# Editing a minibinder against an OsmC family protein

The target was an OsmC family protein from Liquorilactobacillus: MAYEVRSILKQVGYQVRSQTGEYTVLADEPVRAGGTAAAPNPVQYLLVALNSCLAITAESIAKNHPEIKLEKFEIVTTGKVKRFADKTSKIAAINVHFNLHTVLAPKEVKTFINSVIKYCTIHSSLDPDIQFNFEIEYL

The starting minibinder was: RRIENGENARRLKNALLSVESEKARELAEKIENEDFTEEDYEELEAFLHAVAMGEDGEKLSFSEYFRLVEAADALAQ

All structures and outcomes here were computed rather than measured, and real binding may differ.

1. The first step made the edits F62T/Y65T/E70Y in the binder's fourth helix. Phe62 had nestled among the target's His65, Glu67, Ile68, Leu104, Glu108 and Phe112, while Tyr65 hydrogen-bonded to target Ser115 and Glu70 formed a salt bridge with target Lys107. The combination was predicted to be very harmful, so the starting design remained the parent sequence. No reliable binding pose emerged. Small threonines probably could not replace two aromatic rings, though the blame could not be assigned to any one edit.

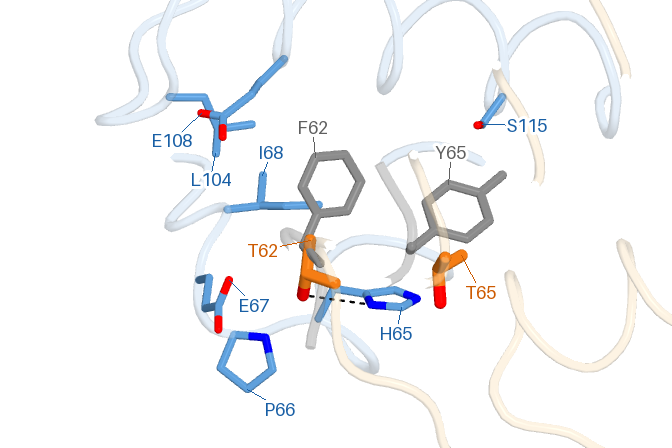
F62T and Y65T are shown with old side chains in gray, new ones in orange and target residues, including His65, Ile68, Leu104 and Ser115, in blue. These views use one predicted model apiece and draw its polar contacts as dashes; only those that persist from model to model count as bonds in the text.

2. F62M alone replaced the binder ring that lay against the target's Ile68, Leu104 and Phe112. This was predicted to be very harmful and was discarded. The binder could no longer be placed with confidence. Methionine is also hydrophobic, which suggested that this patch needed the breadth and rigidity of a ring as well as a nonpolar surface.

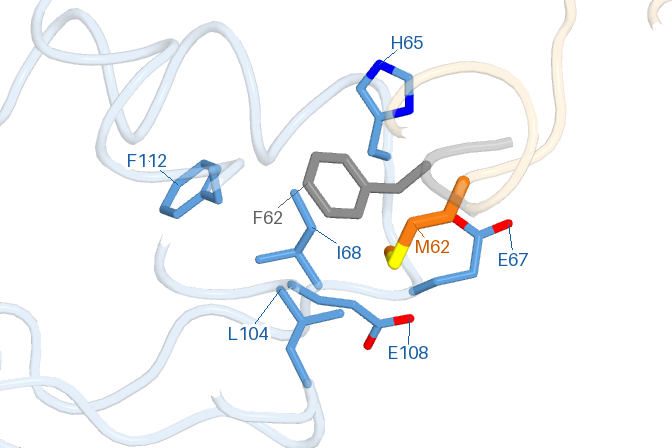
F62M is shown among target His65, Glu67, Ile68, Leu104, Glu108 and Phe112.

3. In the binder's third helix, M53R changed a methionine that rested on target Ser60, Ile61 and Tyr119 and shared a backbone hydrogen bond with Asn64. The edit was predicted to be harmful, and the parent sequence stayed. The pose was too uncertain to assign contacts to arginine, but burying a charge against isoleucine and tyrosine was a plausible cost.

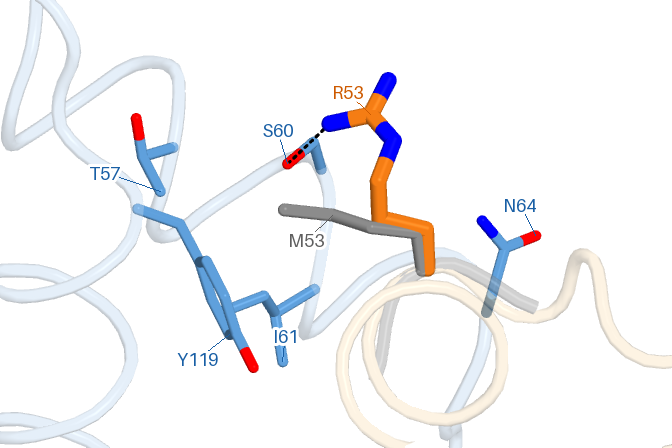
M53R is shown with target Thr57, Ser60, Ile61, Asn64 and Tyr119.

4. M53K/L60M/F62M altered the binder's contacts around target Ile61 and Phe112, together with its loop residue Leu60, which grazed target His65. Predicted to be very harmful, the set was dropped. It gave no dependable complex. F62M had done comparable damage alone, so the effects of the lysine and the loop edit could not be read.

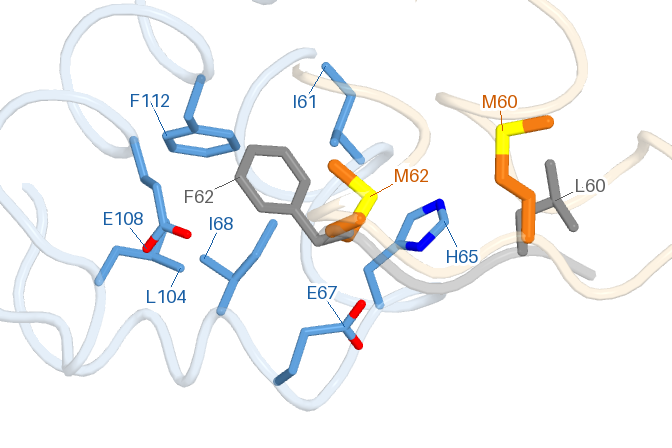
F62M and L60M appear near target Ile61, His65, Ile68, Leu104 and Phe112.

5. The next step was E45D/L48Q/S61P. Binder Glu45 had formed a salt bridge with target Lys118, Leu48 had brushed target Tyr119, and Ser61 had lightly met target His65 and Glu67. Together the edits were predicted to be harmful, and none was kept. The binder's placement became uncertain. Aspartate may have been too short for the salt bridge, glutamine may have weakened local packing, or proline may have strained the loop.

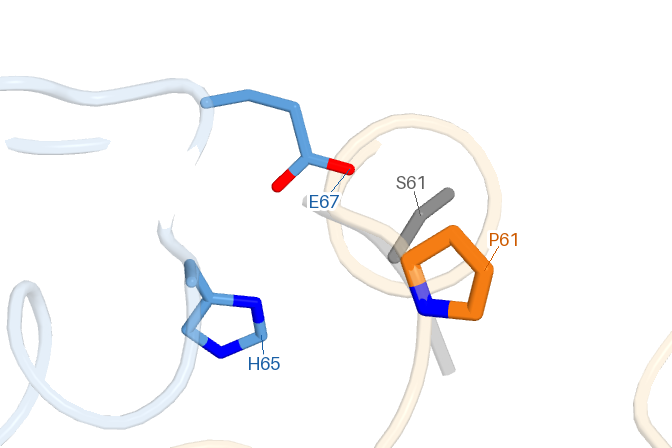
S61P is shown beside target His65 and Glu67.

6. H49F/Y65W/F66L exchanged three binder rings: His49 on target Tyr119, Tyr65 on target Ser115, and Phe66 across target Lys107, Glu108 and Thr111. This step was predicted to be very harmful and left the parent sequence in place. There was no trustworthy pose to inspect. Tryptophan's extra bulk and lack of a hydroxyl offered one explanation, and leucine's smaller surface another.

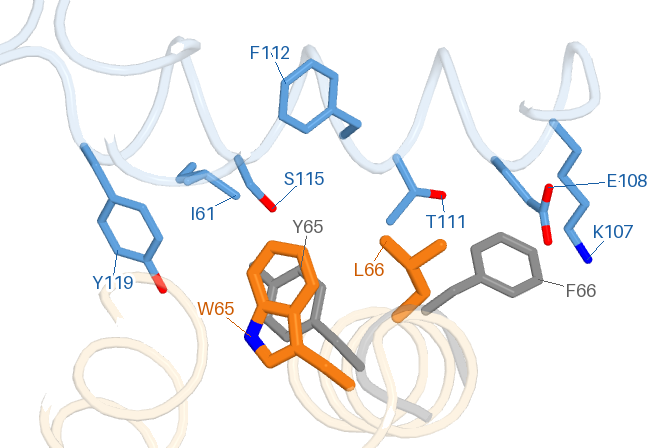
F66L and Y65W are shown with target residues including Lys107, Glu108, Thr111 and Ser115.

7. D35E lengthened an acidic side chain in a binder loop that had no consistent contact with the target. It was predicted to be harmless, making essentially no difference, and was not carried forward. Glutamate likewise found no lasting partner, as seemed reasonable for an edit that preserved charge away from the interface.

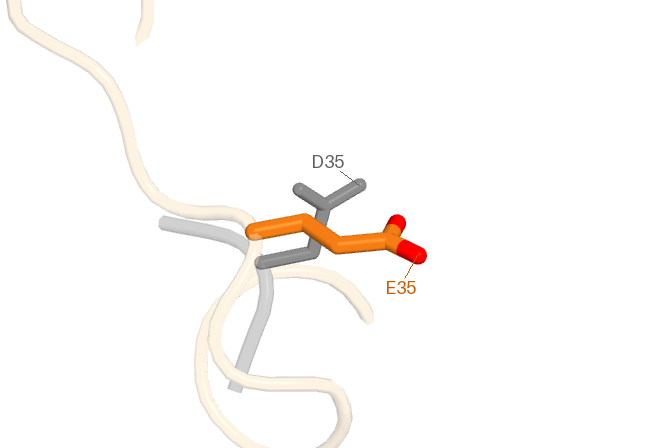
D35E is shown with no target residue near enough to be drawn.

8. L48W/V51T/F62M involved binder Leu48 at the edge of target Tyr119, Val51 with its backbone hydrogen bond to target His65, and Phe62 in the hydrophobic patch. The trio was predicted to be very harmful and was set aside. No well-defined pose remained. F62M could have accounted for that by itself, leaving tryptophan and threonine unjudged.

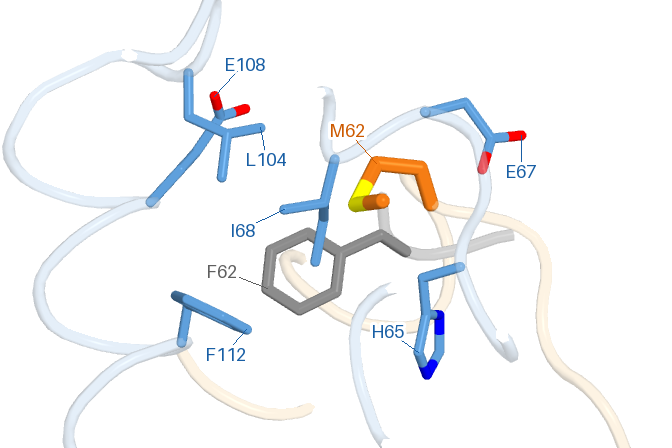
F62M appears with target residues including Ile68, Leu104 and Phe112.

9. Y65I replaced only the binder tyrosine that both leaned on and hydrogen-bonded to target Ser115. The parent sequence was retained, because this edit was predicted to be very harmful. Its contacts could not be established. Isoleucine has neither a ring nor a hydroxyl, and either loss might have mattered. The earlier threonine and tryptophan variants fitted a need for both, although other edits had accompanied them.

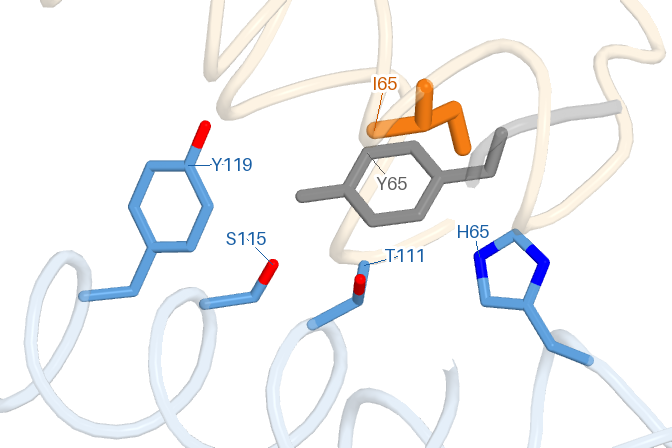
Y65I is shown with target His65, Thr111, Ser115 and Tyr119.

10. F66L changed the binder ring lying across target Lys107, Glu108 and Thr111. It was predicted to be harmful and was not adopted. Leu66 still touched Glu108 and Thr111 but no longer reached Lys107, and binder Phe62 lost its contact with Glu108. A flat ring apparently covered this stretch of target helix better than a shorter, branched side chain.

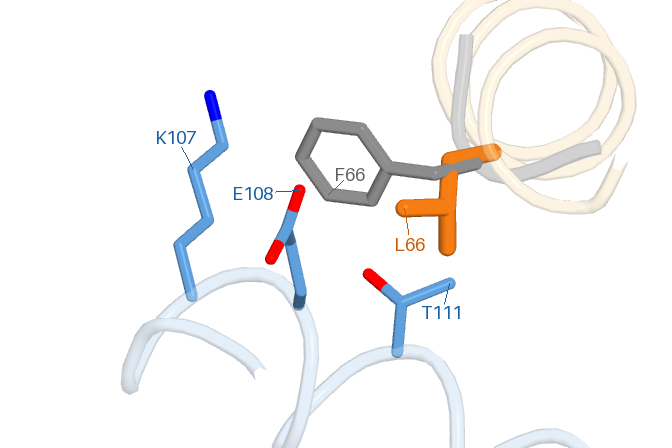
F66L is shown against target Lys107, Glu108 and Thr111.

11. With F62N, an amide replaced the binder ring next to target Ile68, Leu104 and Phe112. The exchange was predicted to be very harmful and went no further. The modelled complex was unreliable, probably because a small polar side chain was a poor partner for those nonpolar residues.

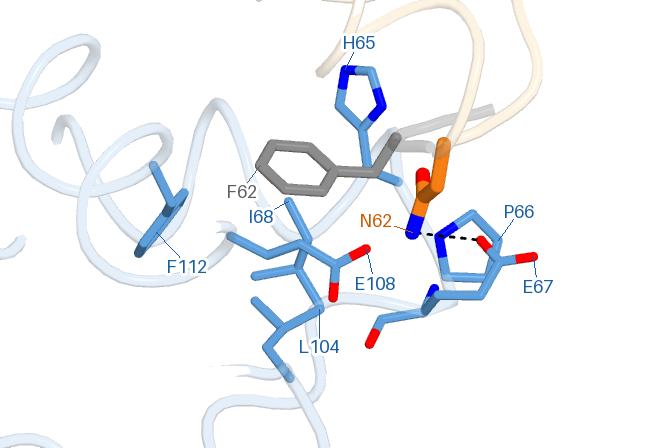
F62N is shown with target residues including His65, Glu67, Ile68, Leu104 and Phe112.

12. E45I/L60R/F62L edited the binder's salt bridge to target Lys118, its glancing loop contact with target His65, and its ring beside target Phe112. These edits were predicted to be very harmful, and the parent sequence stood. No convincing pose was found. The result fitted the idea that an aliphatic residue could not stand in for Phe62, but the removed acid or added arginine could also have contributed.

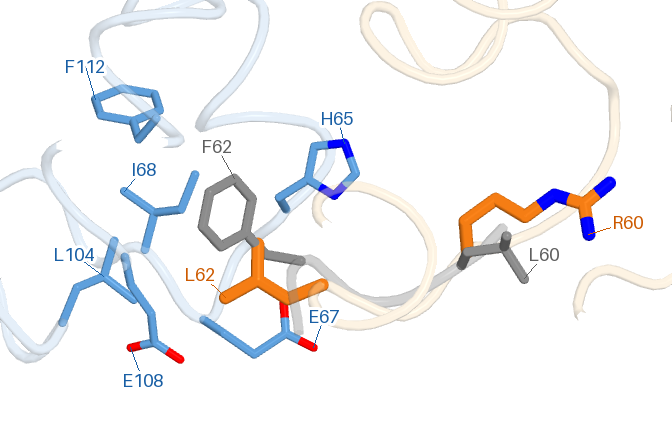
F62L and L60R appear near target His65, Glu67, Ile68, Leu104 and Phe112.

13. F62S/S63A/E70Q fell within the binder's fourth helix, where Phe62 occupied the hydrophobic patch, Ser63 skimmed target Glu67 and Glu70 paired with target Lys107. The step was predicted to be very harmful and was rejected. The arrangement of the two chains was left in doubt. Losing the ring was the likeliest cause, given the single edits at position 62, although serine was not tested alone.

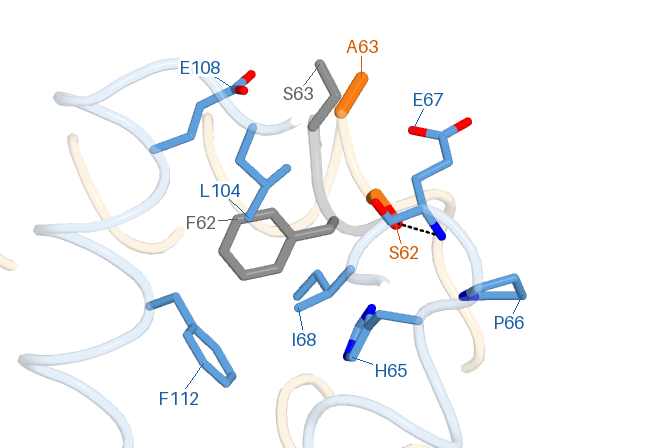
F62S and S63A are shown with target residues including Glu67, Ile68, Glu108 and Phe112.

14. F66H put an imidazole in place of the binder's phenyl ring on target Lys107, Glu108 and Thr111. This was predicted to be helpful, and the design became the parent sequence. His66 preserved those contacts and added a hydrogen bond to Thr111, against which binder Phe62 and Tyr65 now also settled. Meanwhile, Phe62 stopped packing against target Glu67, and binder Glu70 lost its salt bridge to Lys107. Histidine seemed to supply the flat shape that leucine had lacked, plus a polar partner for the threonine hydroxyl, and these gains evidently outweighed the losses.

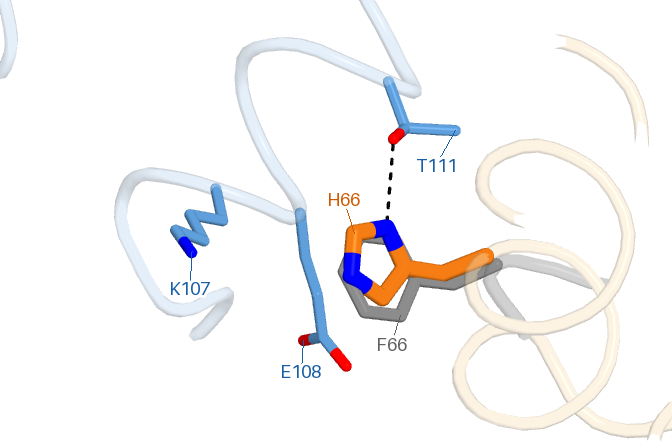
F66H is shown against target Lys107, Glu108 and Thr111.

15. H49F/M53F/L60A was made on the parent sequence carrying His66. There, binder His49 lay against target Tyr119 and shared a backbone hydrogen bond with it, Met53 covered target Ser60, Ile61 and Tyr119, and Leu60 just reached target His65. The combination was predicted to be helpful, and all three edits joined the parent sequence. Phe49 stayed on Tyr119 without the hydrogen bond, while Phe53 kept methionine's partners and extended to target Thr57. Ala60 gained a backbone hydrogen bond with His65, and binder Ser63 formed a hydrogen bond to target Glu108. Broader nonpolar rings may have covered the surface more fully, and alanine may have let the loop approach, but no edit could be credited individually.

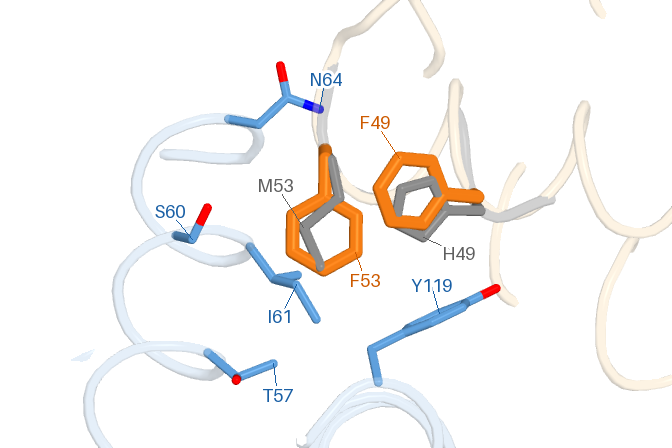
M53F and H49F are shown with target Thr57, Ser60, Ile61, Asn64 and Tyr119.

16. A52M enlarged a residue in the binder's third helix that made backbone hydrogen bonds with target Asn64 and His65. It was predicted to be very harmful and was not kept. Met52 retained those bonds and reached target Ile61, while binder Tyr65 lost its packing against target Ser115. Crowding may have nudged the tyrosine, though such modest contact changes did not fully explain so large a penalty.

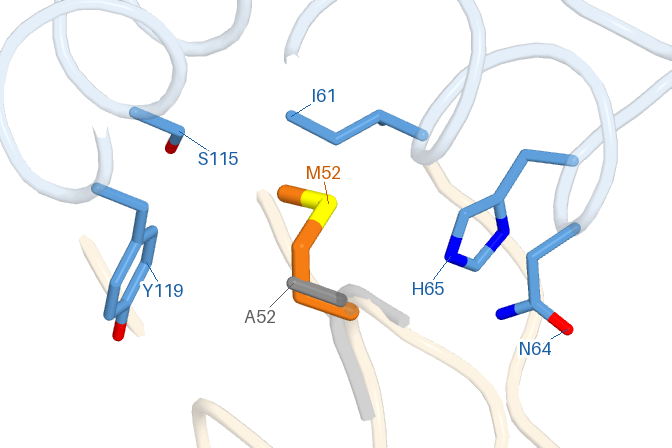
A52M is shown with target Ile61, Asn64, His65, Ser115 and Tyr119.

The best design came from step 15, carried H49F/M53F/L60A/F66H, and was predicted to be far better than the start, with a confidently modelled interface.

Its sequence was: RRIENGENARRLKNALLSVESEKARELAEKIENEDFTEEDYEELEAFLFAVAFGEDGEKASFSEYHRLVEAADALAQ

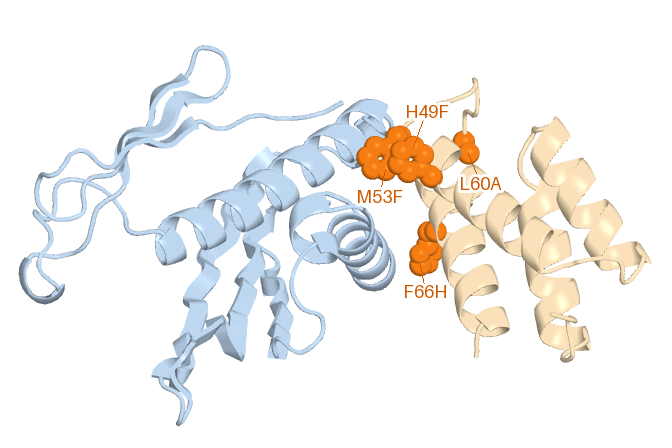
The whole final complex is shown with the target in pale blue, the binder in pale orange and the side chains that differ from the start as orange spheres.

For this target, the predictions favored aromatic side chains presented by the binder's third and fourth helices. The clearest preference was for Phe62 against the target patch around Ile68, Leu104 and Phe112, and for Tyr65 to both cover and hydrogen-bond to target Ser115. Binder position 66 did best with histidine, a ring able to hydrogen-bond to target Thr111. Phe49 and Phe53 over the target's Ile61 and Tyr119 region were favored as a group with a small Ala60 in the loop. Around these, the modelled interface retained backbone hydrogen bonds between binder Val51 and Ala52 and target Asn64 and His65, binder Val69 against target Thr111, and a salt bridge from binder Glu45 to target Lys118, whose separate contributions were not tested. In the binder, the predictions argued against giving up the rings at 62, 65 or 66, placing a positive charge at 53, or swapping the small Ala52 for something as bulky as methionine.